# Reading a minibinder interface one side chain at a time

A tryptophan sits one residue from the end of the target chain, on a loop beside a patch of greasy helical surface. The target is a transglycosylase SLT domain-containing protein from Chromobacteriaceae, and a 63-residue minibinder is modelled against that patch. All structures and effects here come from comparing computer predictions, not from measurement.

Target sequence: MAKRILLLMLLAWLPAARAEAPPEHFDVRRTANCALDASDRFGVPYLLLMALKVKESGVQFSNPYVTGRNSNGSVDISYWQINDFWLPKLARYGIDRARLYDPCVNAHVAAWLLSTEVRRRGSWEAGIGAYHSPNPARARPYALHVLKIWASLRQEYPGWG

Starting binder: FEGLSAEEIAELQQALSEELKEIKDDPEVAGSRSGRRQMGVIIFLLWALRVAERKLNGDPPPY

The two are predicted to dock like this:
Amino acid sequence: MAKRILLLMLLAWLPAARAEAPPEHFDVRRTANCALDASDRFGVPYLLLMALKVKESGVQFSNPYVTGRNSNGSVDISYWQINDFWLPKLARYGIDRARLYDPCVNAHVAAWLLSTEVRRRGSWEAGIGAYHSPNPARARPYALHVLKIWASLRQEYPGWG
Amino acid sequence: FEGLSAEEIAELQQALSEELKEIKDDPEVAGSRSGRRQMGVIIFLLWALRVAERKLNGDPPPY
Repeated sequence: MAKRILLLMLLAWLPAARAEAPPEHFDVRRTANCALDASDRFGVPYLLLMALKVKESGVQFSNPYVTGRNSNGSVDISYWQINDFWLPKLARYGIDRARLYDPCVNAHVAAWLLSTEVRRRGSWEAGIGAYHSPNPARARPYALHVLKIWASLRQEYPGWG
Repeated sequence: FEGLSAEEIAELQQALSEELKEIKDDPEVAGSRSGRRQMGVIIFLLWALRVAERKLNGDPPPY
């Protein structure tokens, strides 16, 4: 029973196979499902991935084309603001710039990056900071703010990670 | 959630909060994979509505 429900949900999650145009208002419910799947896949707490989204794109829940421009000319892409620096590495997995704007792809790349940095740095604070910047002066305030959001979410929704 | 009125936001918040409570109050559903997924989705939606509400009111975000 649960396997059939999960399979149907996964099939509904794969819209690219239908050649639909991607320029719709993205369903916030769909973004949430993708974030749940990504958090499970990469072993990061769901509420932490949600806190990252809130910190990175705040008020934007219906426009996956939200972008940020950095002073060095690089671009931060979609809800989790994935820097285009990663595109060459992501190309190995069939993920180009256009696909990185897909909320499901974006959430999965974010979870992968976060899990990688946390393991590499050895702590939530250091890993979250490294997700944002290699510069400690930028990384630490960012990490502290995300940790505050995460703590607030955990207090409100106990048992969710 | 952009473009929703204050009344529409409040109605969605109420409906989603009630749905979340219904799932939490049924241990068999709450313990199931499907029920847990539904709760996680509702939590995300409630947070998104809170952000939209504060933006509509001119308040700082809740973070």

The binder's third helix supplies most of the starting contacts. Its I43, F44 and W47 gather around the target's M50, and I43 also reaches that tryptophan, W160. On either side, binder R37 and R50 form salt bridges. Each mutant is compared with the parent sequence, meaning the best design so far.

## The middle of helix 3

The I43H mutant's predicted affinity rises above that of the starting sequence. Isoleucine rests against the target's M50, Y157 and W160. Histidine gives up M50, keeps both aromatic neighbours and adds a backbone hydrogen bond with Y157. Elsewhere, binder R37 gains a salt bridge to target D40 and binder F44 reaches target L153, so the helix may simply sit better. I43H joins the parent sequence.

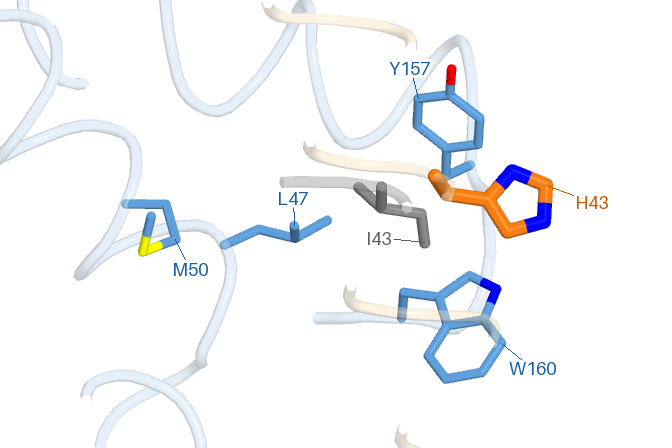
I43H, with the old side chain in gray, the new one in orange, and target L47, M50, Y157 and W160 in blue. Dashes in these pictures mark polar contacts in a single prediction; only those that persist from model to model count as bonds in the text.

The computed verdict on H43V is reduced binding. Valine still touches target Y157, but loses the hydrogen bond and the contact with target W160. Both branched aliphatic residues trail histidine, which suggests that a flat, polar ring suits this aromatic corner better. H43 stays.

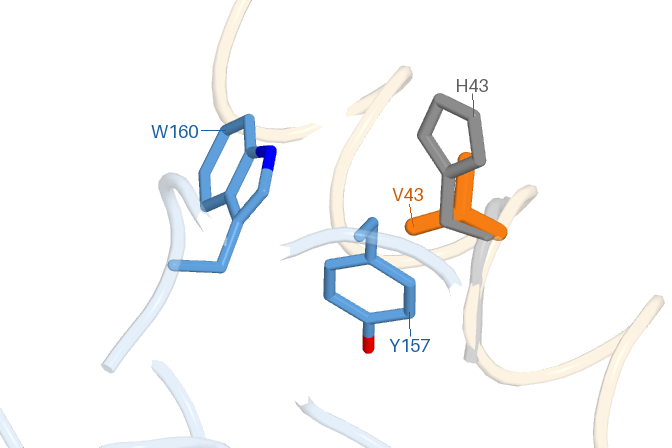
H43V beside target Y157 and W160.

The short version for L46T: likely no change in predicted binding. The binder's leucine only grazes target Y157, and threonine finds no lasting partner. There seems to be little to lose here, and the parent sequence keeps L46.

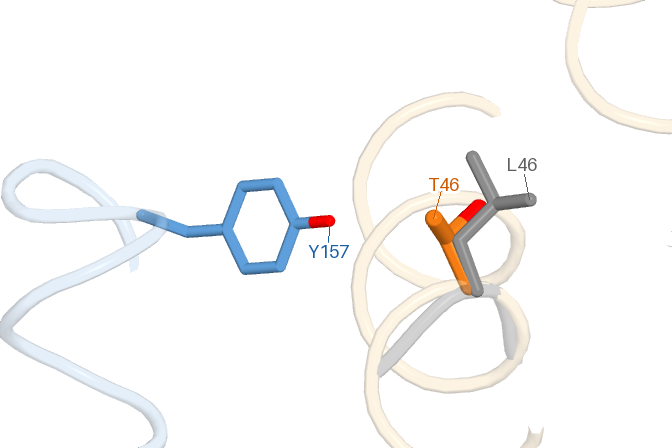
L46T near target Y157.

## The binder's tail and the helix leading to it

With Y63S, modelled affinity sinks far below that of the parent sequence. The binder's terminal tyrosine lies against target H145, K148 and I149, while serine just brushes H145 and I149. The backbone hydrogen bond from binder P62 to target S152 also disappears, so the large ring probably holds the neighbouring stretch of tail in place.

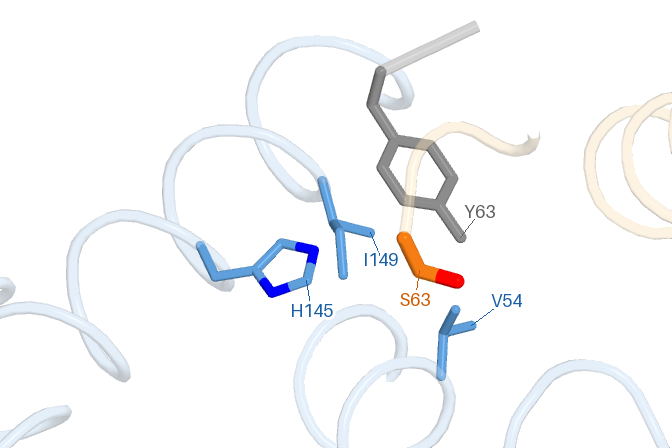
Y63S with target V54, H145 and I149, the old binder laid onto the new pose.

For W47P, the verdict is sharply reduced binding in the prediction. The binder's tryptophan spans target V54, I149, S152, L153 and Y157, and hydrogen-bonds to S152. The proline mutant cannot be placed reliably on the target, so its contacts are unknown. Proline removes the broad ring and lacks the backbone NH that a helix relies on, and either could contribute.

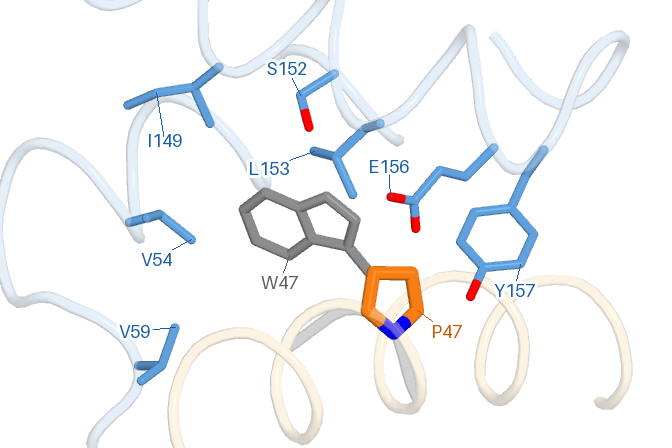
W47P laid onto the earlier design's pose, with target residues including V54, I149, S152 and L153.

V51F, in short, is expected to leave binding unchanged. Valine and phenylalanine both lean on target V59, and the larger ring picks up no further partner. Its extra bulk apparently buys nothing, so V51 remains.

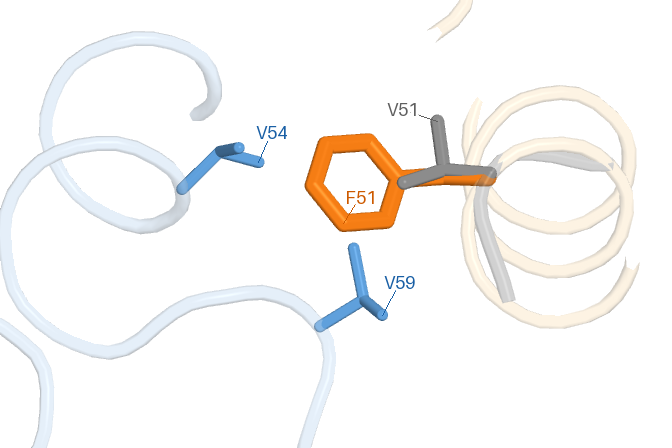
V51F next to target V54 and V59.

The Y63Q mutant's predicted affinity falls far short of the parent sequence's. Glutamine holds none of the tyrosine's contacts with target H145, K148 and I149, and binder P62 again loses its hydrogen bond to target S152. A longer, flexible polar chain appears to be no substitute for an aromatic face.

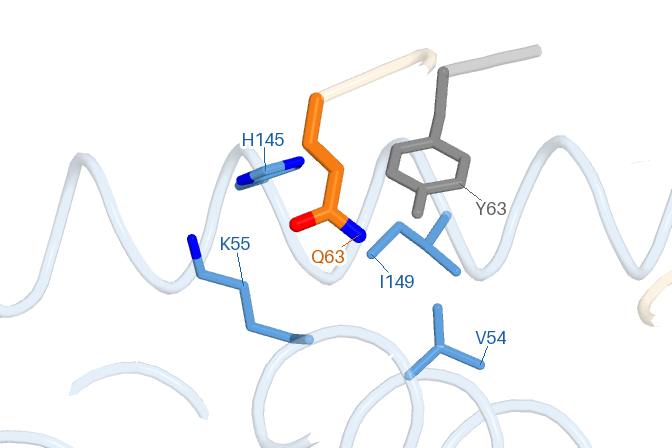
Y63Q with target V54, K55, H145 and I149, the old binder superimposed on the new pose.

## The edge of helix 1

The verdict on L16Y is improved binding, as modelled. Leucine, on the binder's first helix, makes only glancing contact with target R29, while tyrosine skims H25, V28 and R29. The ring may cover a little more of this target helix, but such light contacts do not really explain the gain. L16Y is carried forward alongside I43H.

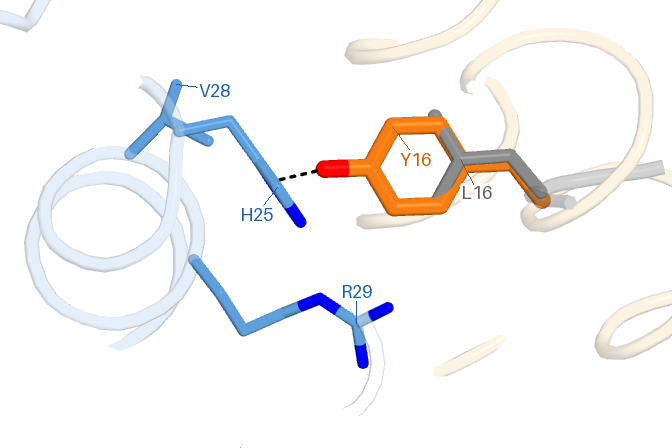
L16Y facing target H25, V28 and R29.

## The inner face and charged end of helix 3

The short version for F44S: much worse predicted binding. The binder's phenylalanine nestles among target M50, V54, F61 and L153. Serine trades all of that for a hydrogen bond to target Y46, probably leaving a greasy hollow unfilled. Binder F1 and E2 also let go of target V59.

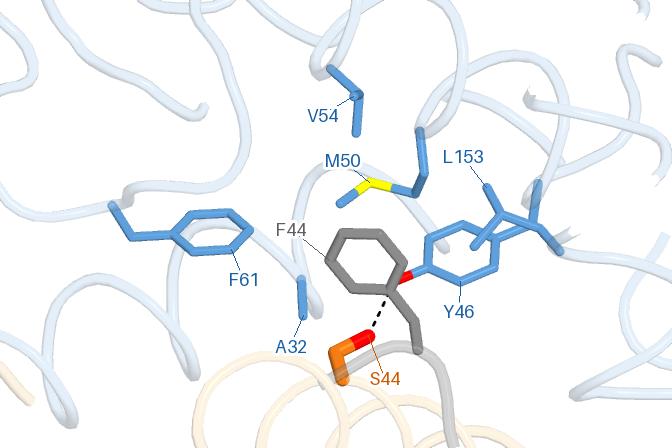
F44S among target A32, Y46, M50, V54, F61 and L153.

The computed affinity of R37P drops below that of the parent sequence. The binder's arginine lies along target L36 and forms salt bridges with target D37 and D40. Proline keeps only the L36 contact, and binder R33 loses its own bridge to D40. The missing charge pairing is the likely cost.

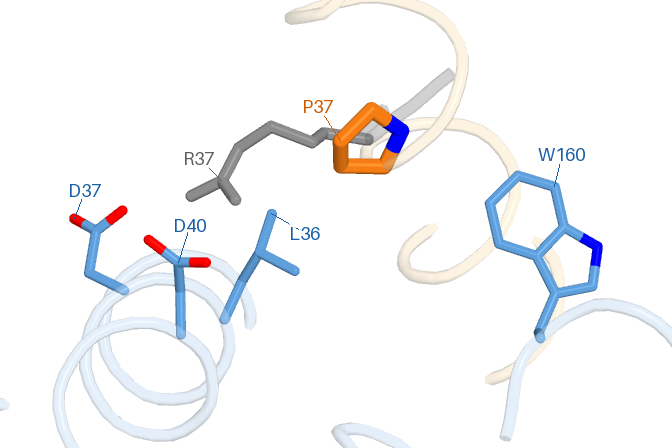
R37P near target L36, D37, D40 and W160.

On R37F, the predicted verdict is greatly reduced binding. Phenylalanine also keeps contact with target L36 while offering no charge to the two aspartates. Hydrophobic contact alone seems insufficient here, although the contacts do not show why the ring fares worse than proline.

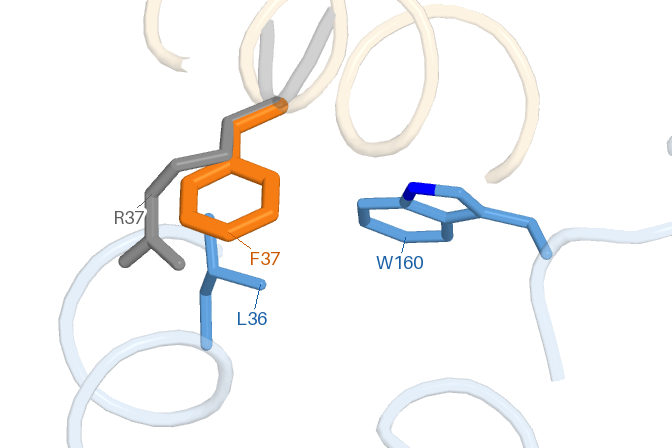
R37F with target L36 and W160, the old binder laid onto the new pose.

In brief, L45Y is expected to bind far less well. The binder's leucine sits lightly over target V28, R29 and A32. Tyrosine presses against these residues and hydrogen-bonds to the backbone of R29, while binder Q38 loses a hydrogen bond to target N33. The contacts look richer and do not account for so large a drop, though crowding is one possibility.

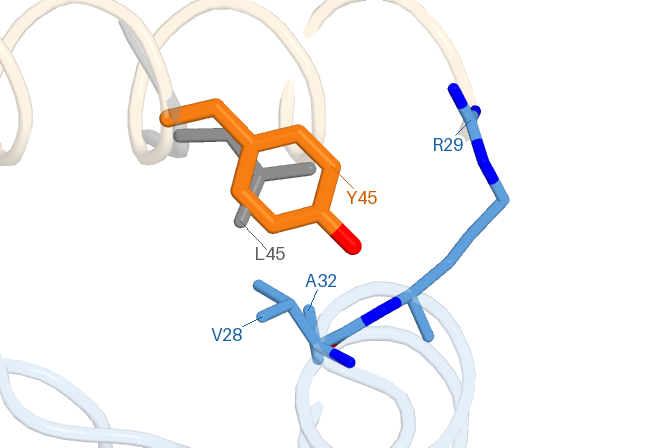
L45Y against target V28, R29 and A32.

The G40L mutant's modelled affinity climbs above that of the parent sequence. Glycine, with no side chain, scarcely reaches target Y46, Y157 and W160. Leucine settles against target Y46, L47 and Y157, plausibly filling a vacant hydrophobic space, and it generally favors a helix more than glycine does. Binder Q38 loses its bond to target N33 here too, so that loss alone is unlikely to explain L45Y. G40L enters the parent sequence.

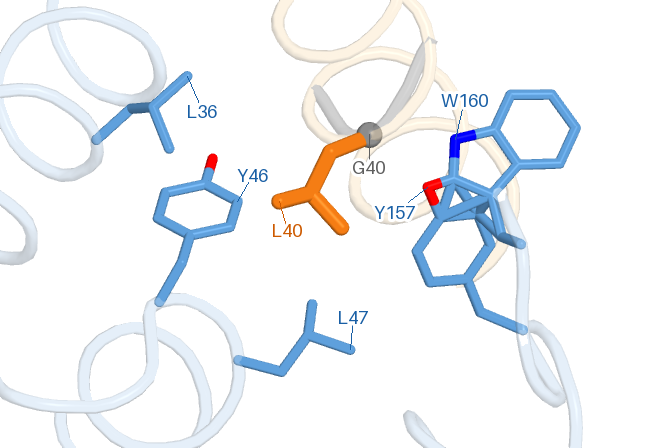
G40L surrounded by target L36, Y46, L47, Y157 and W160.

## Along the target's C-terminal helix

The verdict on W47A is weaker predicted binding. In this parent sequence, tryptophan contacts target V54, I149, S152, L153 and E156, with its hydrogen bond to S152. Alanine manages only a faint touch on L153, and binder P62 also loses its bond to S152. Since alanine is comfortable in a helix, the result suggests that the tryptophan side chain itself matters.

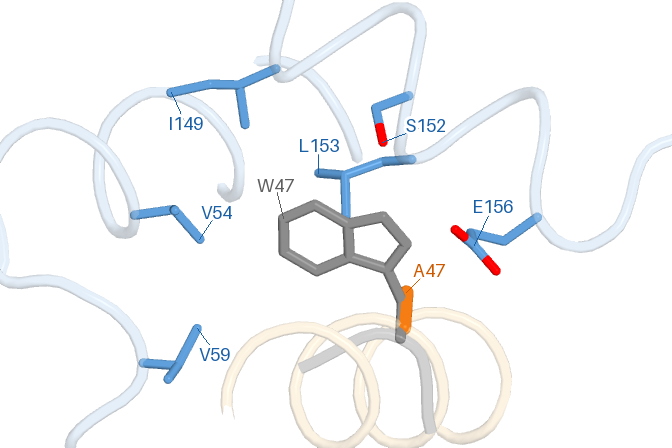
W47A with target V54, V59, I149, S152, L153 and E156.

The short version for Y63N: likely worse binding, by the prediction. Asparagine finds no stable hold where tyrosine meets target H145, K148 and I149. As with serine and glutamine, the bond between binder P62 and target S152 goes too, supporting the idea that the ring anchors the tail.

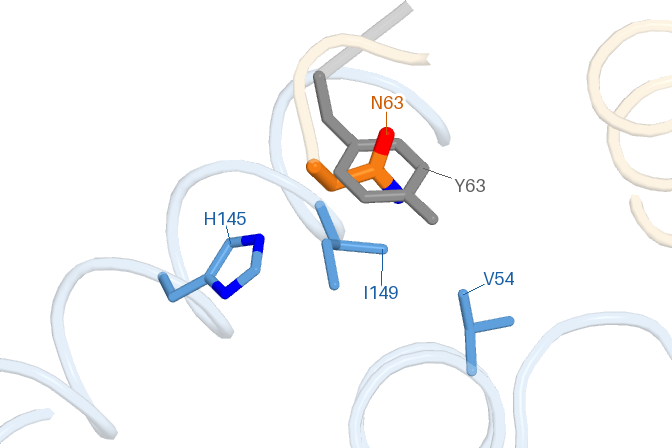
Y63N with target V54, H145 and I149, the old binder overlaid on the new pose.

## The flanking salt bridges

The R50K mutant's expected affinity stays about level with that of the parent sequence. Lysine forms the same salt bridge to target E156 as arginine, so either positive side chain seems to serve. R50 is retained.

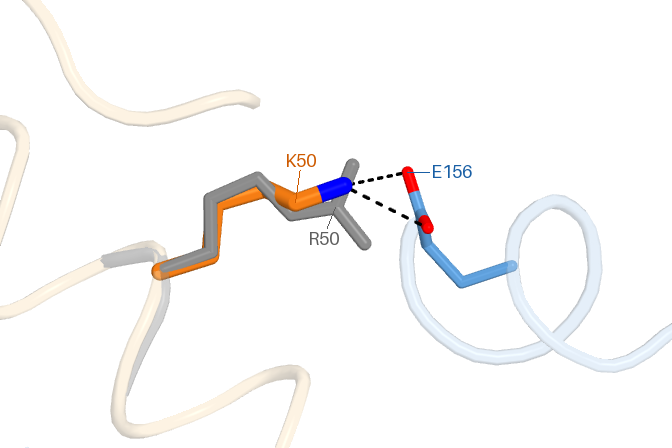
R50K opposite target E156.

The computed verdict on R37F, now made in the parent sequence that carries L40, is reduced binding. Once more the contact with target L36 survives and the bridges to target D37 and D40 vanish. Binder Y63 also slips off target H145. The penalty is milder than before, but the added packing nearby does not appear to make the charge dispensable.

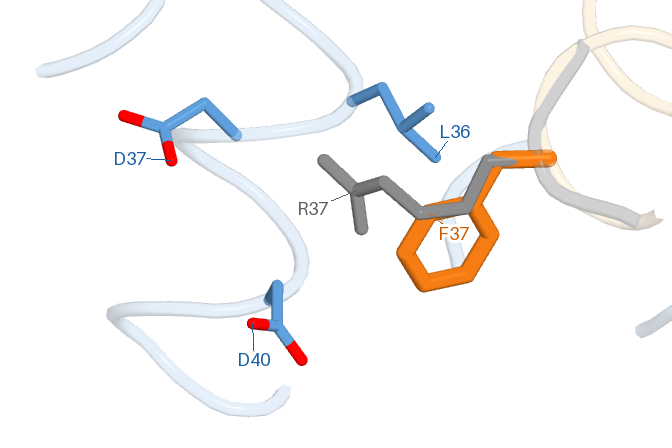
R37F beside target L36, D37 and D40.

## The whole interface

The best design combines L16Y, G40L and I43H, and its predicted binding is far better than that of the starting sequence. Its interface is modelled with confidence. In this complex, binder H43 lies against target L47, E156 and Y157, and hydrogen-bonds to the backbone of target L153 and E156.

Final binder: FEGLSAEEIAELQQAYSEELKEIKDDPEVAGSRSGRRQMLVIHFLLWALRVAERKLNGDPPPY

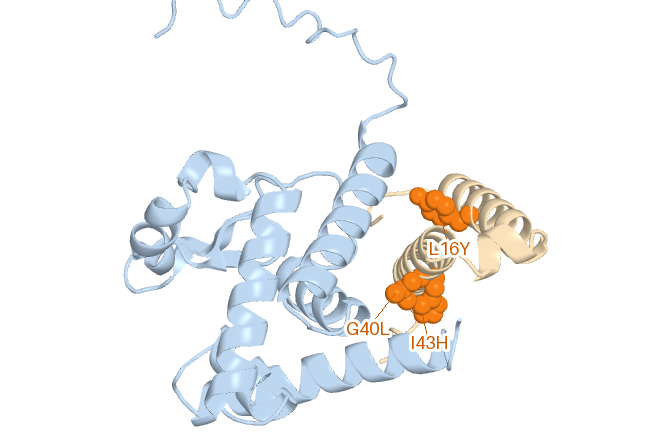
The final complex, with the target in pale blue, the binder in pale orange and the side chains that differ from the start as orange spheres.

The predictions favor a binder that lays large side chains along the target's hydrophobic patch: phenylalanine at 44, tryptophan at 47, and leucine over glycine at 40. At binder position 43 they prefer histidine to isoleucine or valine. Beyond that helix, they favor tyrosine at 63 against target H145, K148 and I149, and tyrosine at 16 for less obvious reasons.

They also favor arginine at binder position 37, facing target D37 and D40. Binder position 50 accepts arginine or lysine opposite target E156, while 46 tolerates threonine and 51 phenylalanine. The changes to avoid in the binder, according to the predictions, are removing the charge at 37, replacing the aromatic residues at 44, 47 or 63 with small or polar ones, putting proline at 47, and enlarging L45 to tyrosine.